# Antibody variants against a STAS/SEC14 domain-containing protein

The target is a STAS/SEC14 domain-containing protein from Paraglaciecola.

Target sequence: MIFTQHHRLDLTNKVVIVEAVGHVEHVDNMEIVLKKAINLAHVHNLKGILLDLSEVELSYDNVRLMDILLRMRDEDWLGLLRVARLLPKVDLGHTHALIADISQKFSLPIRNFESKSKAIAWLLYNYER

Starting antibody Fv, numbered sequentially along each chain: VH: EVQLVQSGAEVKKPGESLKISCKGSGYDFTEYNIGWVRQMPGKGLEWMGDINPEFGYSYYSEKFKVQVTISADKSISTAYLQWSSLKASDTAMYYCARGLGPRSKIFDYWGQGTLVTVSS VL: DIVMTQTPLSLSVTPGQPASISCRSSQSLQFYVRRNLLHWYLQKPGQSPQLLIYEASKRAEGVPDRFSGSGSGTDFTLKISRVEAEDVGVYYCMQSFVYERTFGQGTKVEIK

Computed backbone of the complex, before any changes:
Amino acid sequence: MIFTQHHRLDLTNKVVIVEAVGHVEHVDNMEIVLKKAINLAHVHNLKGILLDLSEVELSYDNVRLMDILLRMRDEDWLGLLRVARLLPKVDLGHTHALIADISQKFSLPIRNFESKSKAIAWLLYNYER
Amino acid sequence: EVQLVQSGAEVKKPGESLKISCKGSGYDFTEYNIGWVRQMPGKGLEWMGDINPEFGYSYYSEKFKVQVTISADKSISTAYLQWSSLKASDTAMYYCARGLGPRSKIFDYWGQGTLVTVSS
Amino acid sequence: DIVMTQTPLSLSVTPGQPASISCRSSQSLQFYVRRNLLHWYLQKPGQSPQLLIYEASKRAEGVPDRFSGSGSGTDFTLKISRVEAEDVGVYYCMQSFVYERTFGQGTKVEIK
């Protein structure tokens, strides 16, 4: 299945929504998608990013994933943004779980969700404290 | 002063193994990635991969990930590029390079190059 | 892969005249805060590549101010205001926007 994606703005919730479908074999495809979402969020002064990966299958190695997450932390790509990742029911190869583990260790605001409503609630959580 | 000094030119036959080196000096070797770039005769530049000596991770371009091994020995501040079985198509100039800053993907300091010639 | 396309592939210049090299990427290289992850290198005959311009417009240390870079998104230009004999060589653009870094084909600059 060919990887396709669509970015849109949810101005009511102040988030960028990424709707993606297909099989991802090269990390660059996801890096491009993420960087576009980050650009849109900053340009439009939005609060978060919802990556809807419920129809996405990832099959790239963990070393390339580590490279992206390290750069994201060290270059402060997100600033105050949060990234909620809406997952498929089954995490074949455990890539999504690994992303969550590494993100926690790096103190990156990236979390996995099985529910869109819970993901949006987390993205909108009050930042006042 | 930052320097990257590579091992000397190699003349090899197809099927032989080879390990070339890049010794860094004038900086903390473990703080910066070292990358490898290939230039085939009369051709342009191709990124092959990097190594992060701090964590010991080697990063490969998709084209080269099964063709070469990138490694380092941080005790002697040296990165390596190696082949288990050379092909004539591996004939090229190979450069090592260091980034502008930690984890930077922008190469600023380059080694002098190692010419590898593979012919029967 | 992000494809980097340079034009022209070859350029002959009379000393003292300006030169301009174009680099186009198959997708935007702009990352927020006006960063364009596009870089320029020069490889002089018989030498290793050297960094000239990084992030589209920033000159590397020691690079003469006759070299300037401009552009954003997908279209980038390297300019040499007055070409000198020592500027002969092959100029490459490179993107670092994604994991898989890619170079342009190169532009050979010669003196007439």

All structures and outcomes here are computed, and none is measured.

## The light-chain loops and heavy-chain CDR-H2

Light-chain Glu100 makes a backbone hydrogen bond to target Asp28, which leaves two negative charges close together. What does the swap E100Q do?

The variant ranks far worse than the parent sequence, meaning the best design so far, and is dropped. It cannot be placed reliably on the target, so its contacts are unknown. Removing a repulsion might be expected to help, and the original contacts do not explain the loss.

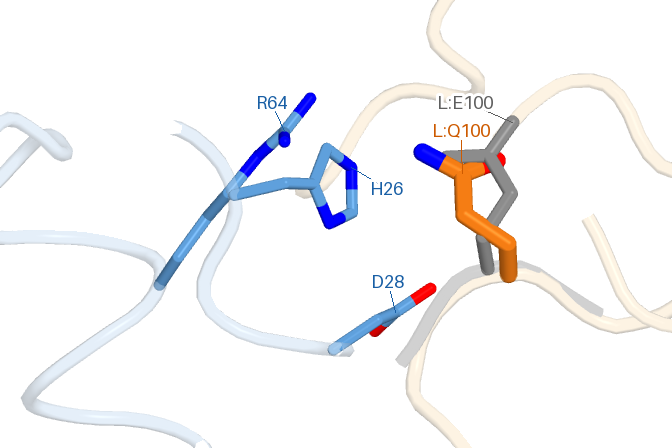
Light-chain E100Q is shown with the old side chain in gray, the new one in orange, and target His26, Asp28 and Arg64 in blue. These views use one predicted model apiece and draw its polar contacts as dashes; only those that persist from model to model count as bonds in the text.

Light-chain Phe97 lies against target Lys35 and also forms a backbone hydrogen bond with it. How does F97A fare?

It is a much poorer predicted binder, with no dependable bound structure, so Phe97 stays. Alanine can offer the same backbone bond, which suggests that the ring matters, perhaps by covering the hydrocarbon stretch of the target lysine.

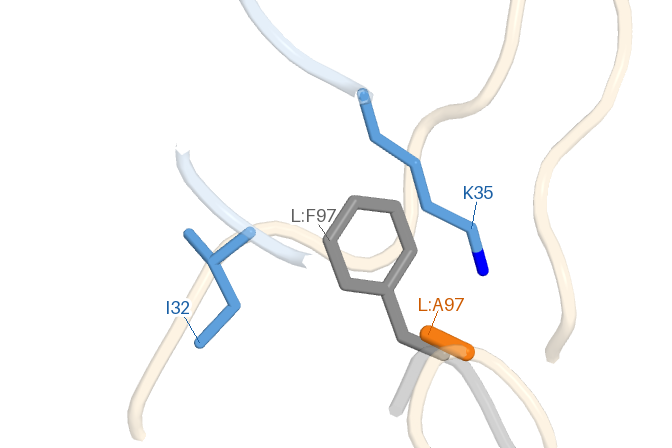
Light-chain F97A appears beside target Ile32 and Lys35.

Next door, light-chain Val98 nestles among target Asp28, Glu31 and Ile32. What follows from V98H?

The design is predicted to bind far worse, and valine is kept. The variant's placement is uncertain, but a histidine ring may be too large or too polar for this spot on the target helix.

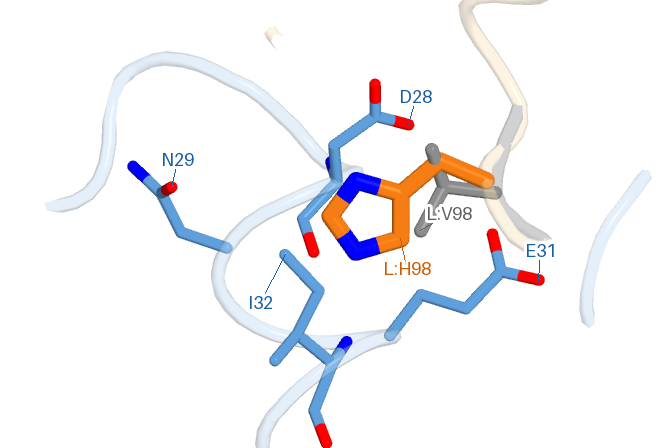
Light-chain V98H is laid onto the earlier design's pose, with target Asp28, Asn29, Glu31 and Ile32.

Light-chain Phe31 rests against target Lys35, Ile38 and Trp77. Where does F31I rank?

It ranks worse and is set aside, with no trustworthy picture of its contacts. Isoleucine is still hydrophobic, so the patch probably prefers the broad, flat shape of phenylalanine to a shorter, branched side chain.

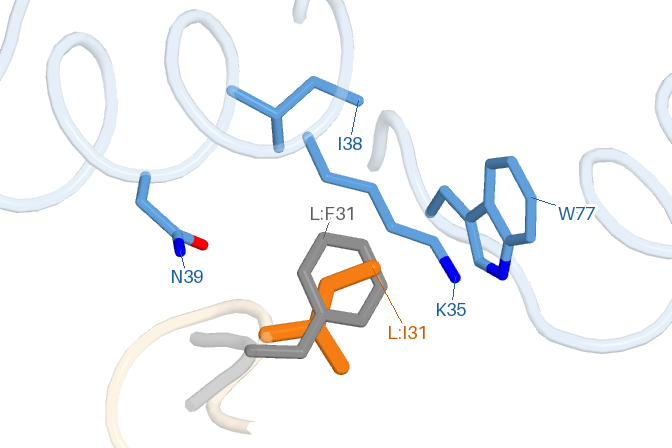
Light-chain F31I is drawn with target Lys35, Ile38, Asn39 and Trp77.

Heavy-chain Ser58 only grazes target Val63, and heavy-chain Arg103 leans on target Asp74. Light-chain Phe31 and Phe97 both meet target Lys35, as described above. What happens in a round combining heavy-chain S58W and R103Y with light-chain F31W and F97D?

The combination is inferior by the score, and none of it is carried forward. No bound arrangement is predicted with confidence. The swaps add aromatic bulk in some places and trade a ring for an acid in another, but the loss cannot be assigned to any one of them.

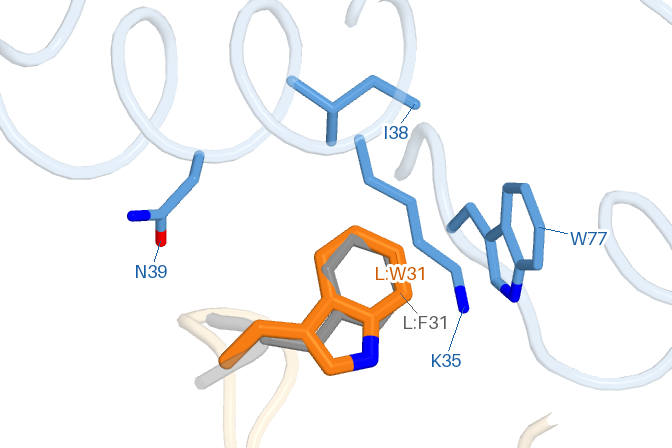
Light-chain F31W is shown near target Lys35, Ile38, Asn39 and Trp77.

Light-chain Glu100 still has its backbone bond to target Asp28. How does the aromatic swap E100Y compare with the parent sequence?

It is a far poorer predicted binder, its contacts are unresolved, and glutamate remains. Since a similarly sized amide and a large ring both lose heavily, the acid itself may matter, possibly by supporting the shape of the loop.

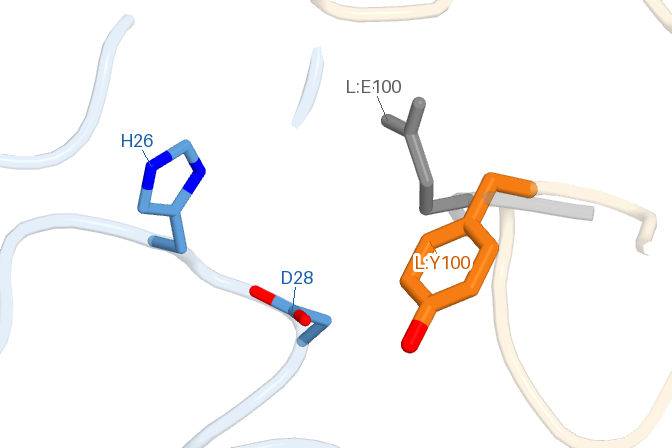
Light-chain E100Y sits beside target His26 and Asp28.

In CDR-H2, heavy-chain Tyr59 lies across target Val63 and Asp67. What is the effect of Y59H?

The variant ranks far worse, so tyrosine is retained. There is no reliable complex to inspect, though the smaller, more polar histidine ring plausibly covers this stretch of helix less well.

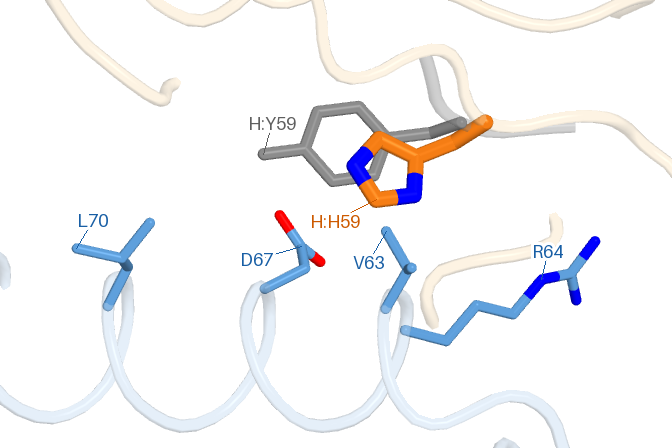
Heavy-chain Y59H appears with target Val63, Arg64, Asp67 and Leu70.

Light-chain Val98 touches the target acids Asp28 and Glu31 as well as Ile32. What does a positive charge, V98K, do here?

It is predicted to bind much worse and is discarded, with no settled position on the target. Taken with histidine, lysine suggests that a compact, nonpolar fit counts for more here than a chance to pair with nearby acids.

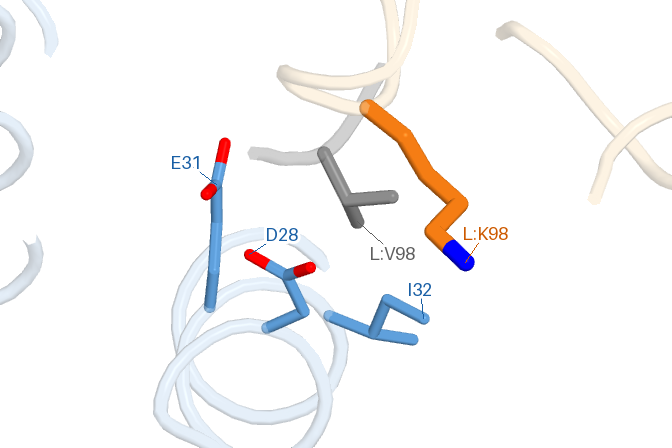
Light-chain V98K is drawn among target Asp28, Glu31 and Ile32.

## Heavy-chain CDR-H3 near target Asp67

Heavy-chain Lys105 forms a salt bridge with target Asp67 and lies against the like-charged target Arg71. How does K105R fare?

It ranks better and becomes the parent sequence. Arg105 keeps those contacts and adds a salt bridge to target Glu31, although it also comes near target Lys35. Heavy-chain Arg103 gains a backbone hydrogen bond to target Arg71. The likely advantage is that arginine's broad guanidinium group can reach both acids at once.

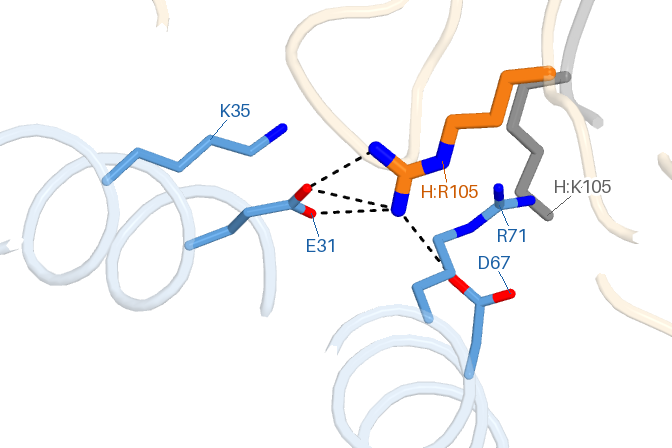
Heavy-chain K105R is shown with target Glu31, Lys35, Asp67 and Arg71.

## Aromatic residues of light-chain CDR-L1 and CDR-L3

Light-chain Tyr32 touches target Ile38, His42 and Trp77, hydrogen-bonds to the backbone of target Asp76 and Trp77, and makes a backbone bond to target Asn39. What happens with Y32G?

The result is a better predicted binder, and the swap is carried forward. Gly32 retains only the bond to Asn39, so the contacts do not account for the gain. One possibility is that glycine lets the loop adopt a less strained shape.

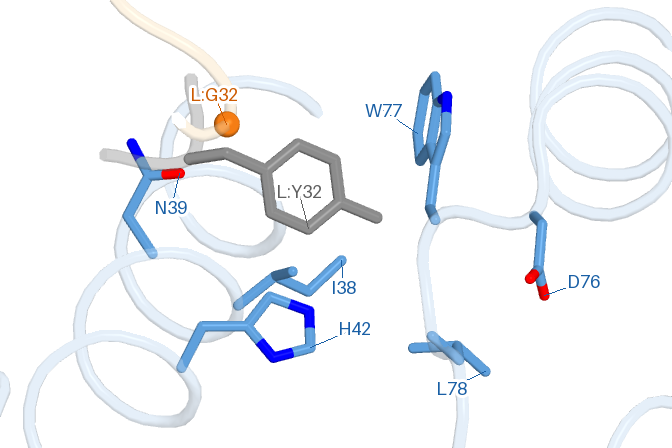
Light-chain Y32G appears with target Ile38, Asn39, His42, Asp76, Trp77 and Leu78.

In this new parent sequence, light-chain Phe31 still meets target Lys35, Ile38 and Trp77. What does adding a hydroxyl through F31Y do?

The design is far inferior by the score, and phenylalanine stays. Its binding geometry is uncertain, but the hydroxyl may crowd the patch or be buried without a partner. Together with F31I, this points to a preference for a flat, nonpolar ring.

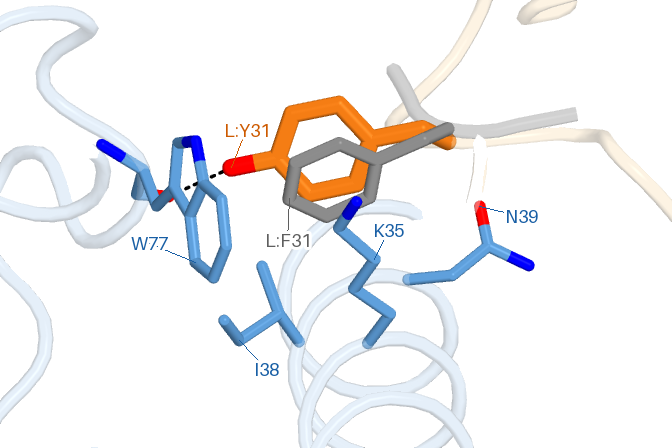
Light-chain F31Y is drawn beside target Lys35, Ile38, Asn39 and Trp77.

Light-chain Tyr99 contacts target Val27 and Arg64, hydrogen-bonds to that arginine, and makes backbone bonds to target Asp28 and Glu31. Where does Y99A rank?

It ranks about the same, and the parent sequence keeps its tyrosine. Ala99 holds only the backbone bond to Asp28. The ring apparently adds little on balance, so a well-connected side chain need not be an essential one.

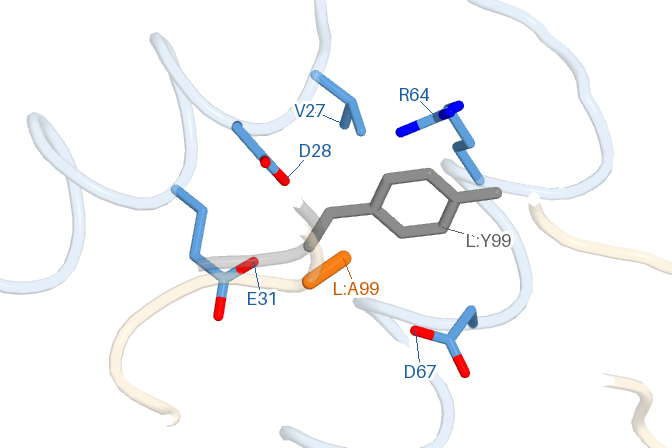
Light-chain Y99A is shown with target Val27, Asp28, Glu31, Arg64 and Asp67.

## The loops around target Leu70 to Asp74

Heavy-chain Phe55, in CDR-H2, has no consistent contact with the target. What comes of F55R?

The variant is superior by the score and takes over as the parent sequence. Arg55 sits near target Arg73, a like charge, while light-chain Tyr99 gains contact with target Asp67. The local contacts do not explain the improvement, which might reflect a small shift in how the antibody sits.

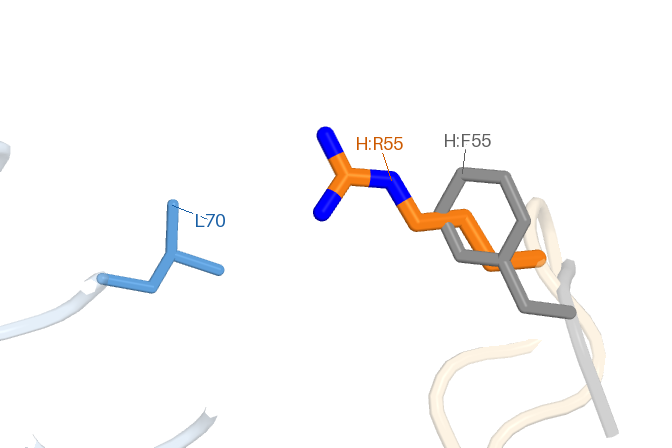
Heavy-chain F55R appears near target Leu70.

Heavy-chain Arg55 is now near target Arg73, heavy-chain Pro102 makes no lasting contact, and heavy-chain Arg103 has a backbone bond to target Arg71. Light-chain Leu37 just brushes target Lys35. How does a round of heavy-chain R55Y, P102R and R103S with light-chain L37E turn out?

It is predicted to bind better, and all four swaps are kept. Heavy-chain Tyr55 lies against target Leu70 and Phe106, and heavy-chain Arg102 touches target Asp74 while approaching Arg73. Heavy-chain Ser103 tucks against target Leu70, Arg71 and Asp74, hydrogen-bonding to the aspartate. Light-chain Glu37 forms salt bridges with target Lys35 and Arg71, though near target Glu75.

Elsewhere, heavy-chain Tyr57 gains contact with target Val63, Met66 and Leu70, and light-chain Phe97 loses touch with target Ile32. Both hydrophobic coverage and charge pairing could contribute, but this round cannot separate them.

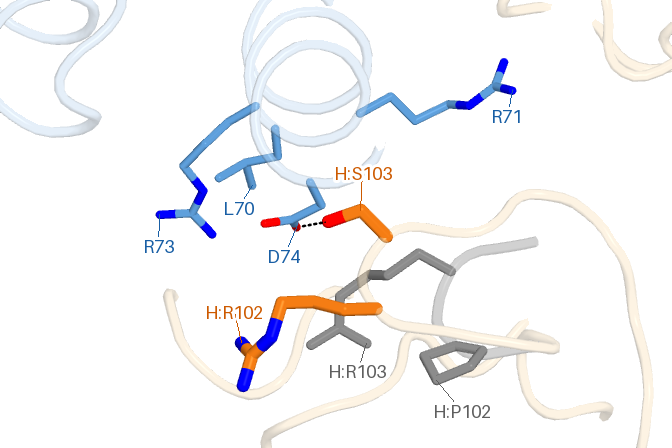
Heavy-chain R103S and P102R are drawn with target Leu70, Arg71, Arg73 and Asp74.

Heavy-chain Ser103 sits against target Leu70 and Arg71 and bonds to target Asp74. What does S103R do on its own?

It ranks far worse, so serine stays. Arg103 makes a salt bridge with Asp74 and a backbone bond to Arg71, but leaves Leu70 and comes near target Arg73. Among other shifts, heavy-chain Arg102 gains a salt bridge to Asp74, heavy-chain Tyr59 loses target Met66, and light-chain Ser96 loses its backbone bond to Arg71. In this setting, the close fit of a small side chain seems to outweigh added salt bridges.

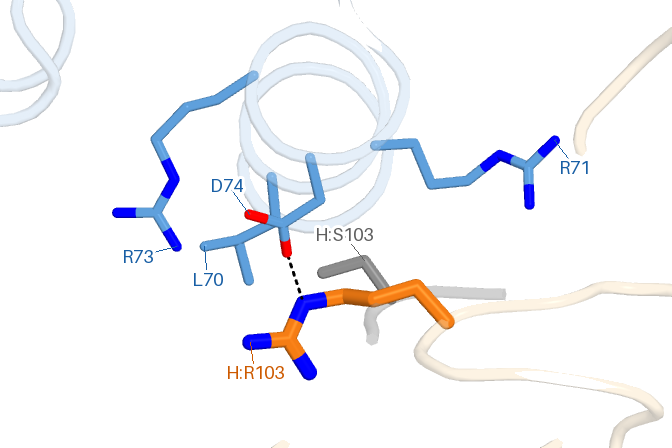
Heavy-chain S103R is shown beside target Leu70, Arg71, Arg73 and Asp74.

Heavy-chain Arg102 touches target Asp74 and lies near the like-charged target Arg73. How does R102P compare?

The two designs are about level by the score, and the parent sequence is unchanged. Pro102 also touches Asp74, and light-chain Arg35 gains a salt bridge with target Glu75. This suggests that P102R contributes little to the combined gain.

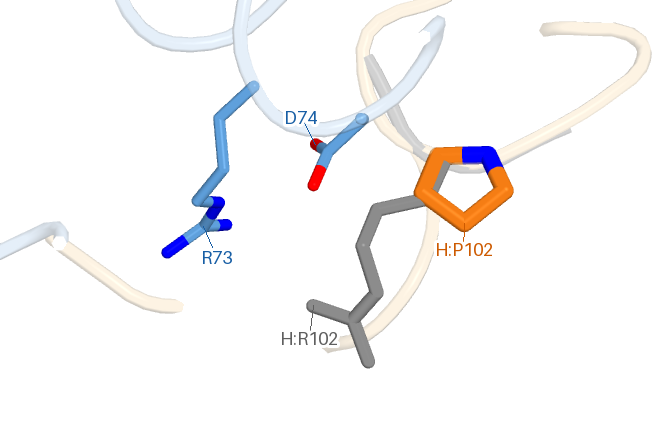
Heavy-chain R102P appears with target Arg73 and Asp74.

## The whole interface

The best design overall carries heavy-chain F55Y, P102R, R103S and K105R with light-chain Y32G and L37E. It ranks far better than the start, and its interface is predicted with confidence.

Final sequence: VH: EVQLVQSGAEVKKPGESLKISCKGSGYDFTEYNIGWVRQMPGKGLEWMGDINPEYGYSYYSEKFKVQVTISADKSISTAYLQWSSLKASDTAMYYCARGLGRSSRIFDYWGQGTLVTVSS VL: DIVMTQTPLSLSVTPGQPASISCRSSQSLQFGVRRNELHWYLQKPGQSPQLLIYEASKRAEGVPDRFSGSGSGTDFTLKISRVEAEDVGVYYCMQSFVYERTFGQGTKVEIK

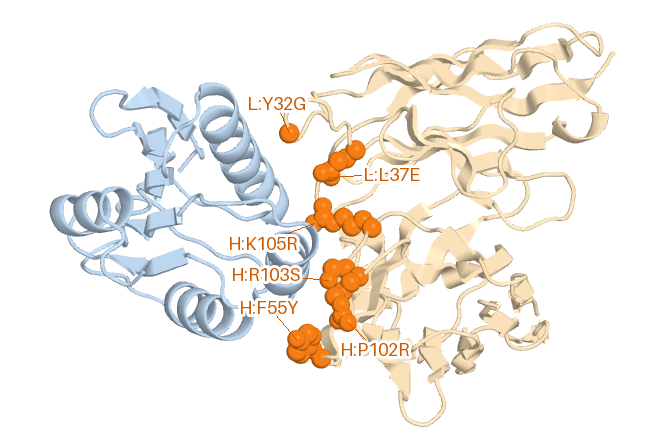
The final complex is shown with the target in pale blue, the binder in pale orange and the side chains that differ from the start as orange spheres.

Along the target helix from Asp28 to Asn39, the predictions favor phenylalanine at light-chain 31 and 97, compact valine at 98 and glutamate at 100. Glycine is preferred to tyrosine at light-chain 32, while light-chain 99 tolerates the loss of its ring.

Along the helix from target Val63 to Asp74, they favor tyrosine at heavy-chain 59, a small hydrogen-bonding serine at 103, and an arginine at 105 that spans target Glu31 and Asp67. Heavy-chain 102 accepts arginine or proline. Heavy-chain Tyr55 and light-chain Glu37 suit their hydrophobic and basic surroundings, respectively, though neither is tested alone.

The predictions argue against larger polar residues at light-chain 98, isoleucine or tyrosine at light-chain 31, neutralizing light-chain 100, and shrinking light-chain 97 or heavy-chain 59. They also disfavor arginine at heavy-chain 103 in the final design. On this highly charged surface, an opposite charge appears to help only where the side chain also fits.